Student: The target is a bacterial PglD N-terminal domain-containing protein, perhaps just one domain of it, and the binder is a nanobody.

Target sequence: MNKINIVICGISDAAEIFYLATIESGLIVAGVVDDSMAGKKWLNFPVNEVASLKDNTKYDFIIIGDIDNCYELAKQLSDLSISDDMYQVCTGLTD

Starting nanobody: DVQLVESGGGLVQPGGSLRLSCAASESIAGIHLLAWYRQGPGEQRELVAVIFKDDRTKYADSVKGRFTISRDNAKNMVYLLMSNLRPEDTAVYYCNRVLYGPWGQGTQVTVSS

Where is the site?

Tutor: It spans the target's N-terminus, a nonpolar patch including I4, L27, F61 and I63, the acidic D60, D84 and D85, and a loop from Y87 to L93. Numbering is sequential along each chain, rather than following an antibody scheme. All structures and outcomes here are computed predictions, not measurements.

Student: The first trial is H32N, in the binder's CDR1. The histidine touches target F61, D85, Y87 and Q88, and hydrogen-bonds to Q88 and the backbone of D84 and Y87. What happens?

Tutor: The predicted effect is negative. No reliable bound arrangement emerges, so I can only infer that asparagine poorly replaces a ring that both packs and hydrogen-bonds.

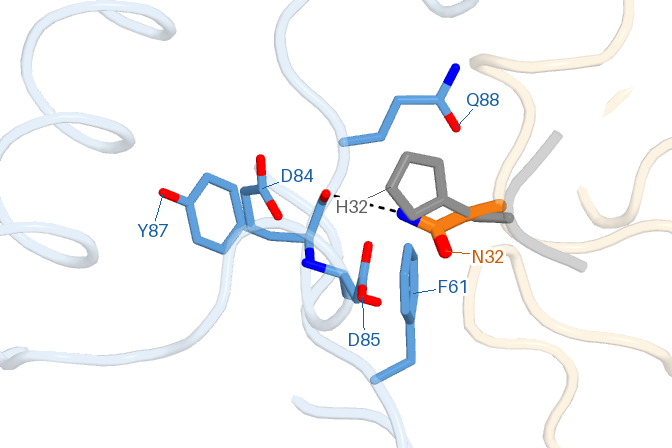
H32N near target F61, D84, D85, Y87 and Q88, with the old side chain gray, the new one orange and target residues blue. Dashes in these pictures mark polar contacts in a single prediction; the text follows the consensus of the predictions, so the two can differ.

Student: What about R56Q in CDR2? The arginine forms a salt bridge with target D60 and hydrogen-bonds to its backbone.

Tutor: It is predicted to bind far worse, and its placement is uncertain. Glutamine is shorter and neutral, which probably suits this acidic spot less well.

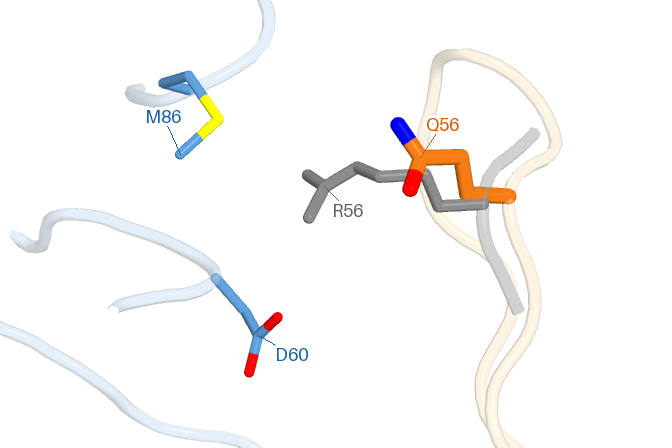
R56Q with target D60 and M86.

Student: And Y59N, where the binder's backbone hydrogen-bonds to target N2?

Tutor: The modelled interaction is about the same. That bond survives, as it needs no particular side chain, and binder D61 adds one to N2's backbone. The starting design remains the running best.

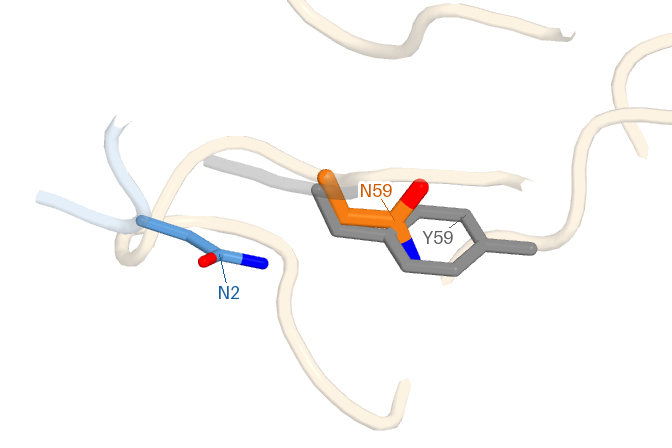
Y59N beside target N2.

Student: Next is I31W in CDR1. The isoleucine has no lasting contact with the target.

Tutor: This is predicted to strengthen binding greatly, and it joins the running best. The tryptophan makes no lasting contact either, but binder Y100 now reaches target F18 and T91. The effect may be indirect, through loop shape; the contacts don't settle it.

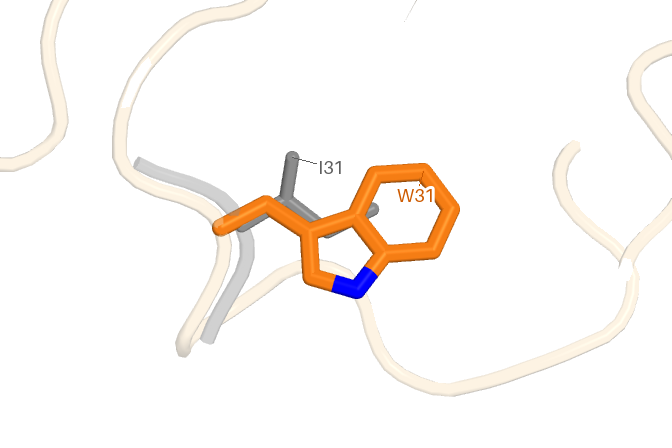
I31W, with no target residue close enough to draw.

Student: With W31 present, how does H32N fare? The histidine has its original contacts.

Tutor: It underperforms badly in silico. Asparagine keeps F61 and bonds to the backbone of D85, but loses D84, Y87 and Q88, while binder R56 loses its salt bridge. The smaller side chain seems unable to span this site.

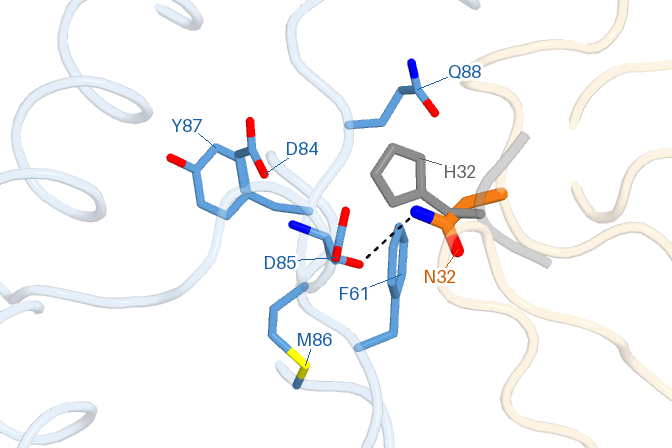
H32N in the W31 design, with target F61 and D84 through Q88.

Student: In CDR3, R97 hydrogen-bonds to target Q88. What does R97M do?

Tutor: The modelled interaction gets much weaker. Methionine has no persistent target contact, although binder L47 picks up target M1. It keeps much of arginine's length but lacks the charged, hydrogen-bonding tip, which probably matters.

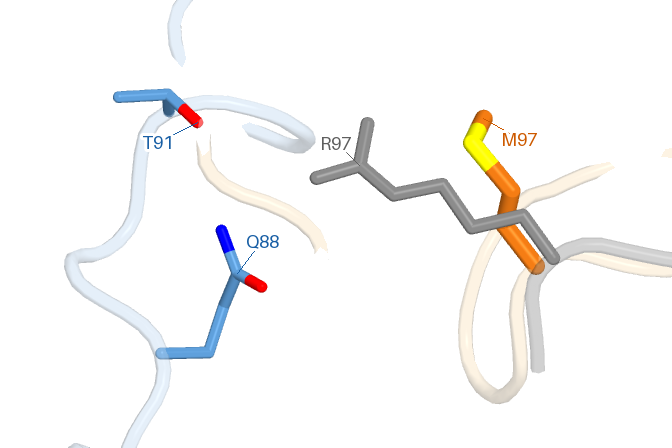
R97M near target Q88 and T91.

Student: Binder D54 lies against target D85, putting like charges together. What about D54Y?

Tutor: Predicted binding hardly changes, so D54 stays. Tyrosine rests against D84 and D85, and binder G30, F52 and R56 gain contacts, but H32 loses Y87 and its hydrogen bond to Q88. Those losses may offset any relief from repulsion.

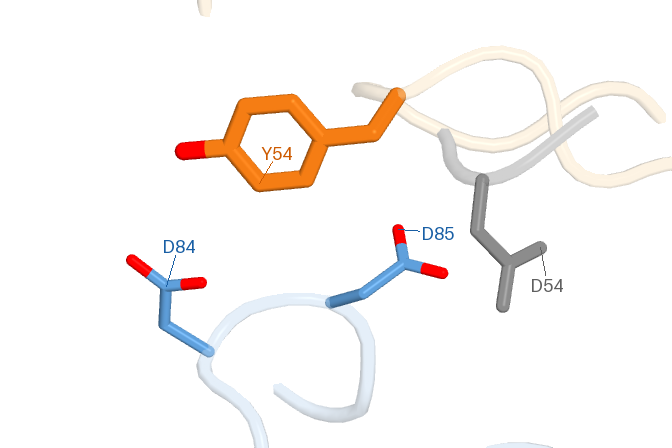
D54Y beside target D84 and D85.

Student: In the running best, Y59 only grazes target N2. How does Y59T do?

Tutor: The predicted effect is neutral. Threonine brushes M1 and N2, binder L47 and A60 meet M1, and Y100 loses F18. This side chain appears to contribute little.

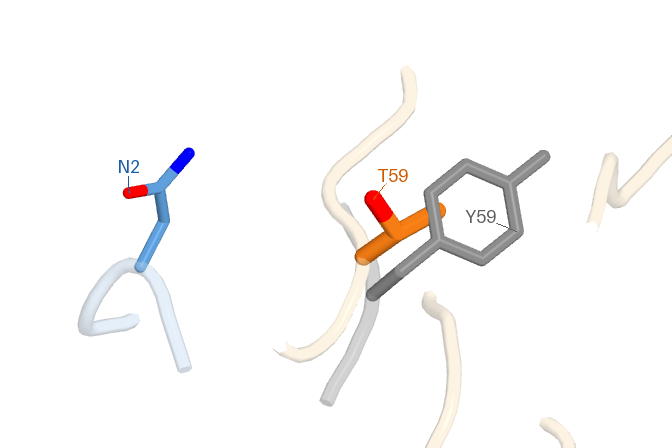
Y59T near target N2.

Student: And R97S, replacing the arginine that bonds to target Q88?

Tutor: That is predicted to weaken binding sharply, with no dependable model of the complex. Serine can hydrogen-bond, but presumably lacks the reach or charge needed here.

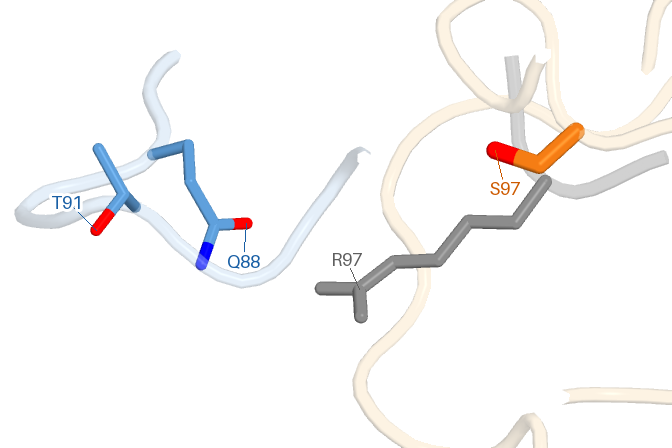
R97S with target Q88 and T91.

Student: What about Y59F, at the tyrosine that skims target N2?

Tutor: It performs about equally in silico and is not kept. Its backbone bonds to the backbone of N2, again suggesting that the main chain does the work here.

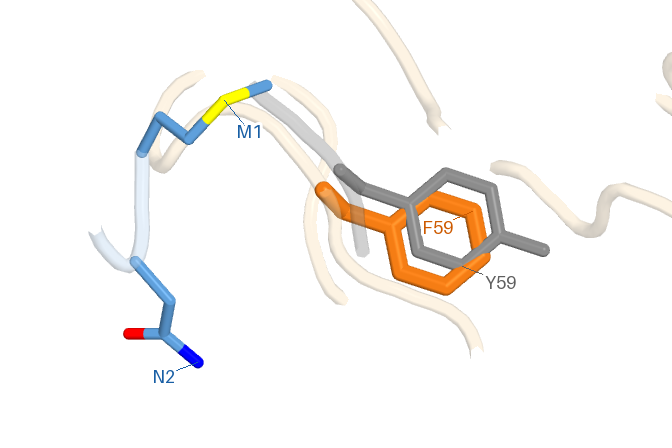
Y59F beside target M1 and N2.

Student: CDR2's F52 sits against target I4 and D60. Does F52K change things?

Tutor: The predicted effect is strongly negative, and the binder has no well-defined placement. Lysine might seem a partner for D60, but losing the flat, nonpolar ring beside I4 probably costs more.

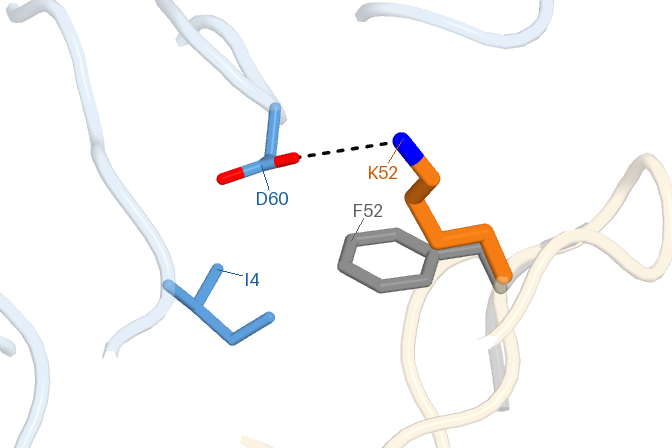
F52K near target I4 and D60.

Student: Nearby, binder V50 also touches target I4. What about V50W?

Tutor: This one is predicted to bind much worse. Tryptophan contacts both I4 and L27, but its bulk may keep the surrounding surfaces from fitting together. Extra contact need not mean a better fit.

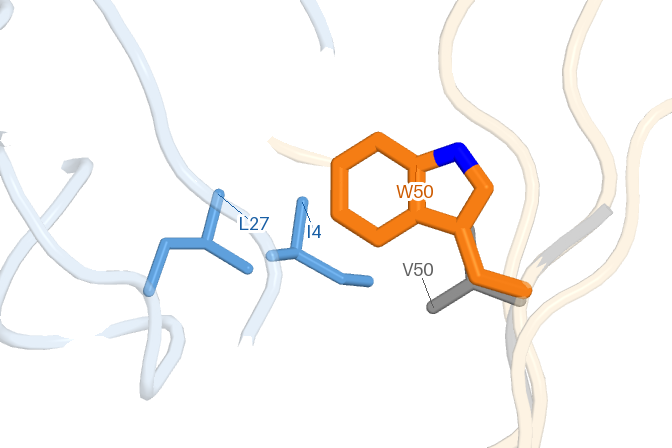
V50W with target I4 and L27.

Student: CDR3's Y100 lies against target F18, Q88, T91 and G92. How does Y100N fare?

Tutor: The modelled interaction holds roughly steady, and Y100 stays. Asparagine only brushes T91 and G92, H32 loses its bond to Q88, and L47 gains M1. So the tyrosine's packing seems dispensable, and is unlikely to explain the gain from I31W alone.

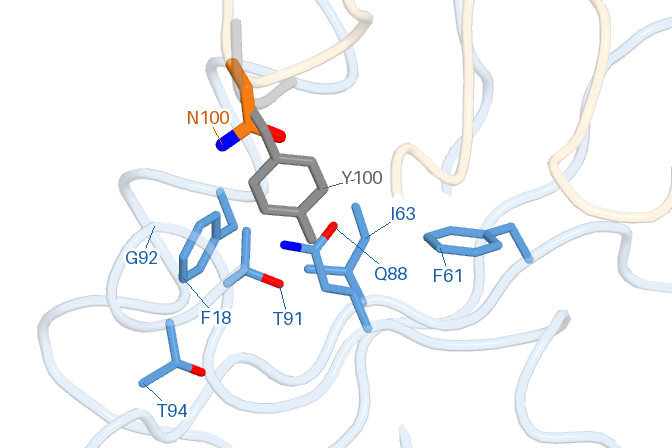
Y100N among target residues including F18, Q88, T91 and G92.

Student: What does R97N do to the position that bonds to target Q88?

Tutor: It falls far short of the running best in silico. Asparagine holds no stable contact, and binder L99 loses target A21 and T22, though V98's backbone bonds to target S25. With methionine and serine also faring poorly, arginine may both engage Q88 and position CDR3.

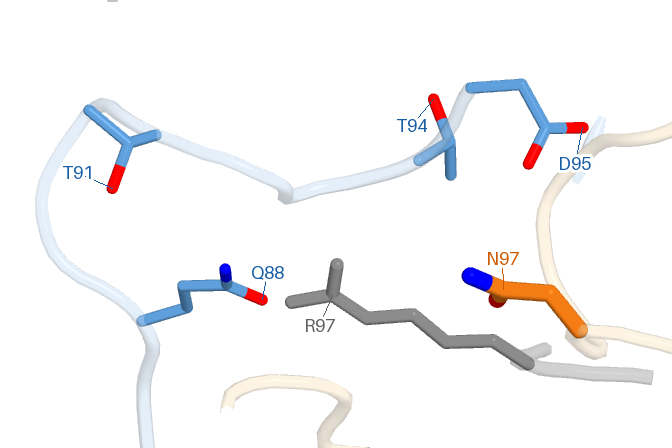
R97N near target Q88, T91, T94 and D95.

Student: And Y100P, replacing the tyrosine against target F18, Q88, T91 and G92?

Tutor: The modelled interaction gets weaker. Proline just grazes G92 and L93, and H32 loses Q88 altogether. Since asparagine is tolerated, proline's constrained backbone is a likelier cause than the missing aromatic ring.

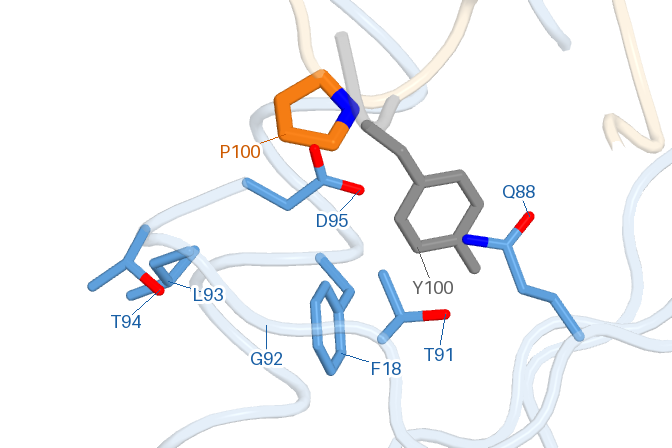
Y100P with target residues including F18, Q88, G92 and L93.

Student: How about H32Y? The histidine still packs and hydrogen-bonds among target F61, D84, D85, Y87 and Q88.

Tutor: It is predicted to weaken binding. Tyrosine touches F61, Y87 and Q88 but makes none of the hydrogen bonds; R56's salt bridge and Y100's contact with T91 also go. A ring alone seems insufficient without histidine's well-placed nitrogens.

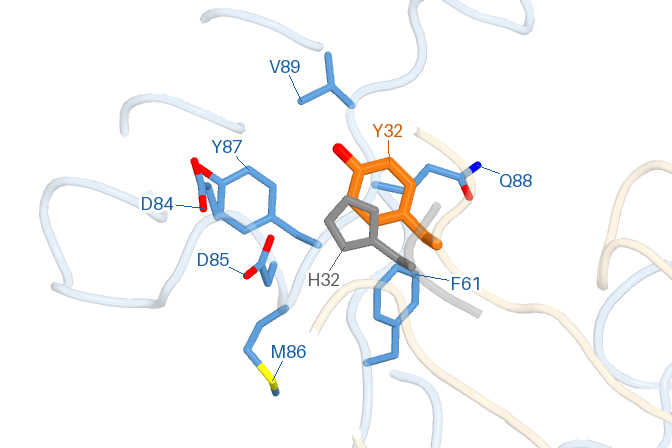
H32Y with target F61 and D84 through V89.

Student: CDR3's L99 nestles against target A21, T22, L27 and I63. What about L99F?

Tutor: The predicted effect is positive, and F99 joins W31 in the running best. Phenylalanine meets the same residues, probably filling this largely nonpolar patch more fully. Binder F52 gains F61, while H32 loses packing with Y87 and Y100 loses F18. R56's salt bridge goes too, so that bridge alone may not explain arginine's value.

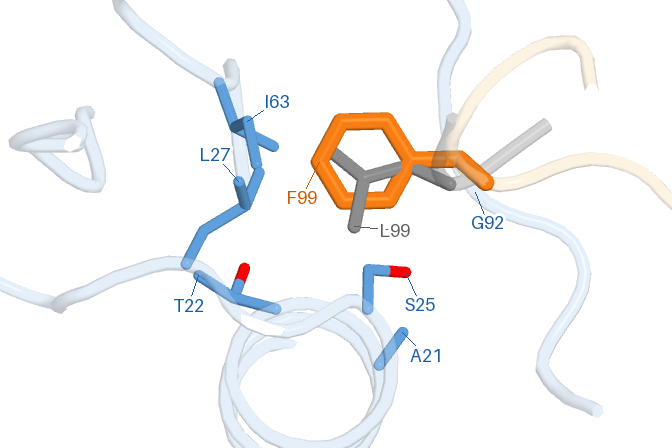
L99F among target A21, T22, S25, L27, I63 and G92.

Student: Now H32 touches target F61 and D85 and bonds to the backbone of D84 and Y87. What does H32N do here?

Tutor: The design is predicted to bind far worse. Asparagine keeps F61 but trades those backbone bonds for one to D85. Despite gains elsewhere, binder Y37 loses target S25 and F99 loses L27, suggesting that histidine helps seat the wider interface.

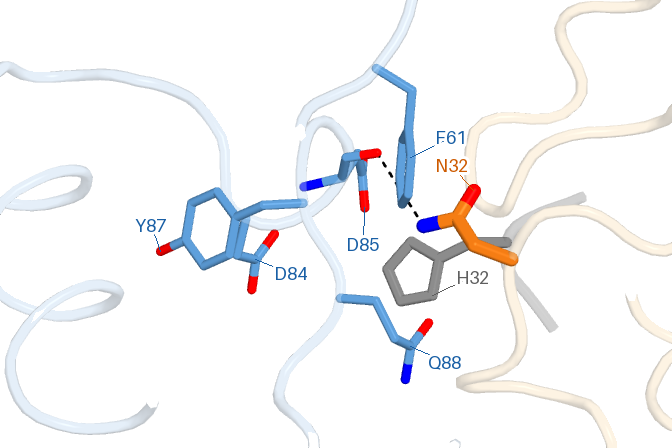
H32N in the W31/F99 design, with target F61, D84, D85, Y87 and Q88.

Student: CDR2's K53 rests against target D85 and forms a salt bridge with it. What about K53R?

Tutor: It outperforms the running best in silico and is kept. Arginine retains the D85 contacts and adds a salt bridge to D84 and a hydrogen bond to its backbone. Its broad charged tip probably spans the neighbouring acids better than lysine's.

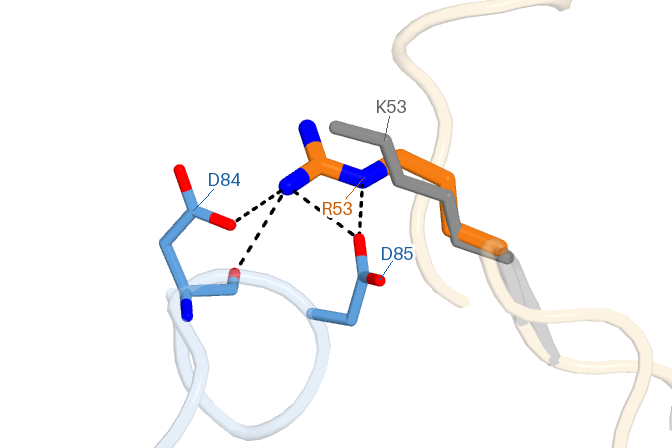
K53R beside target D84 and D85.

Student: Which design is best overall?

Tutor: The one carrying I31W/K53R/L99F. It is predicted to bind far better than the start, with a confidently modelled interface.

Final sequence: DVQLVESGGGLVQPGGSLRLSCAASESIAGWHLLAWYRQGPGEQRELVAVIFRDDRTKYADSVKGRFTISRDNAKNMVYLLMSNLRPEDTAVYYCNRVFYGPWGQGTQVTVSS

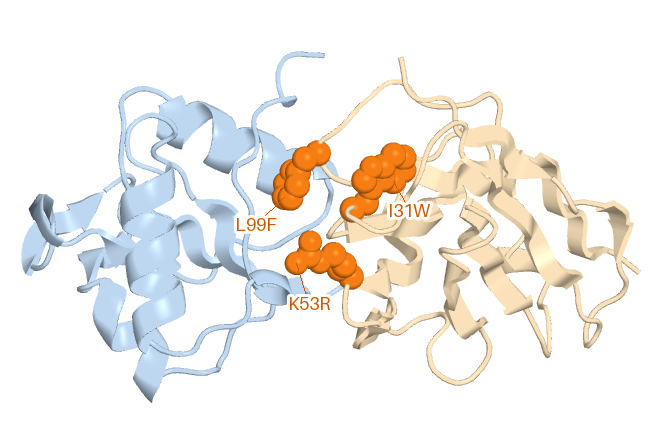
The final complex, with the target pale blue, the binder pale orange and side chains that differ from the start as orange spheres.

Student: So what does this target want from a binder?

Tutor: The predictions favor closely fitted nonpolar side chains: phenylalanine at binder position 99 against target A21, T22, L27 and I63, an aromatic ring at 52 by target D60 and F61, and compact valine at 50 against target I4. They favor histidine at 32 for packing and backbone hydrogen bonds, and arginine at 53 facing target D84 and D85, at 56 by target D60, and at 97 near target Q88. Tryptophan at 31 helps, apparently indirectly.

Binder positions 54 and 59 tolerate the replacements tried, and 100 accepts asparagine. The predictions argue against tryptophan's bulk at 50, lysine at 52, proline at 100, and giving up the histidine at 32 or the arginines at 56 and 97.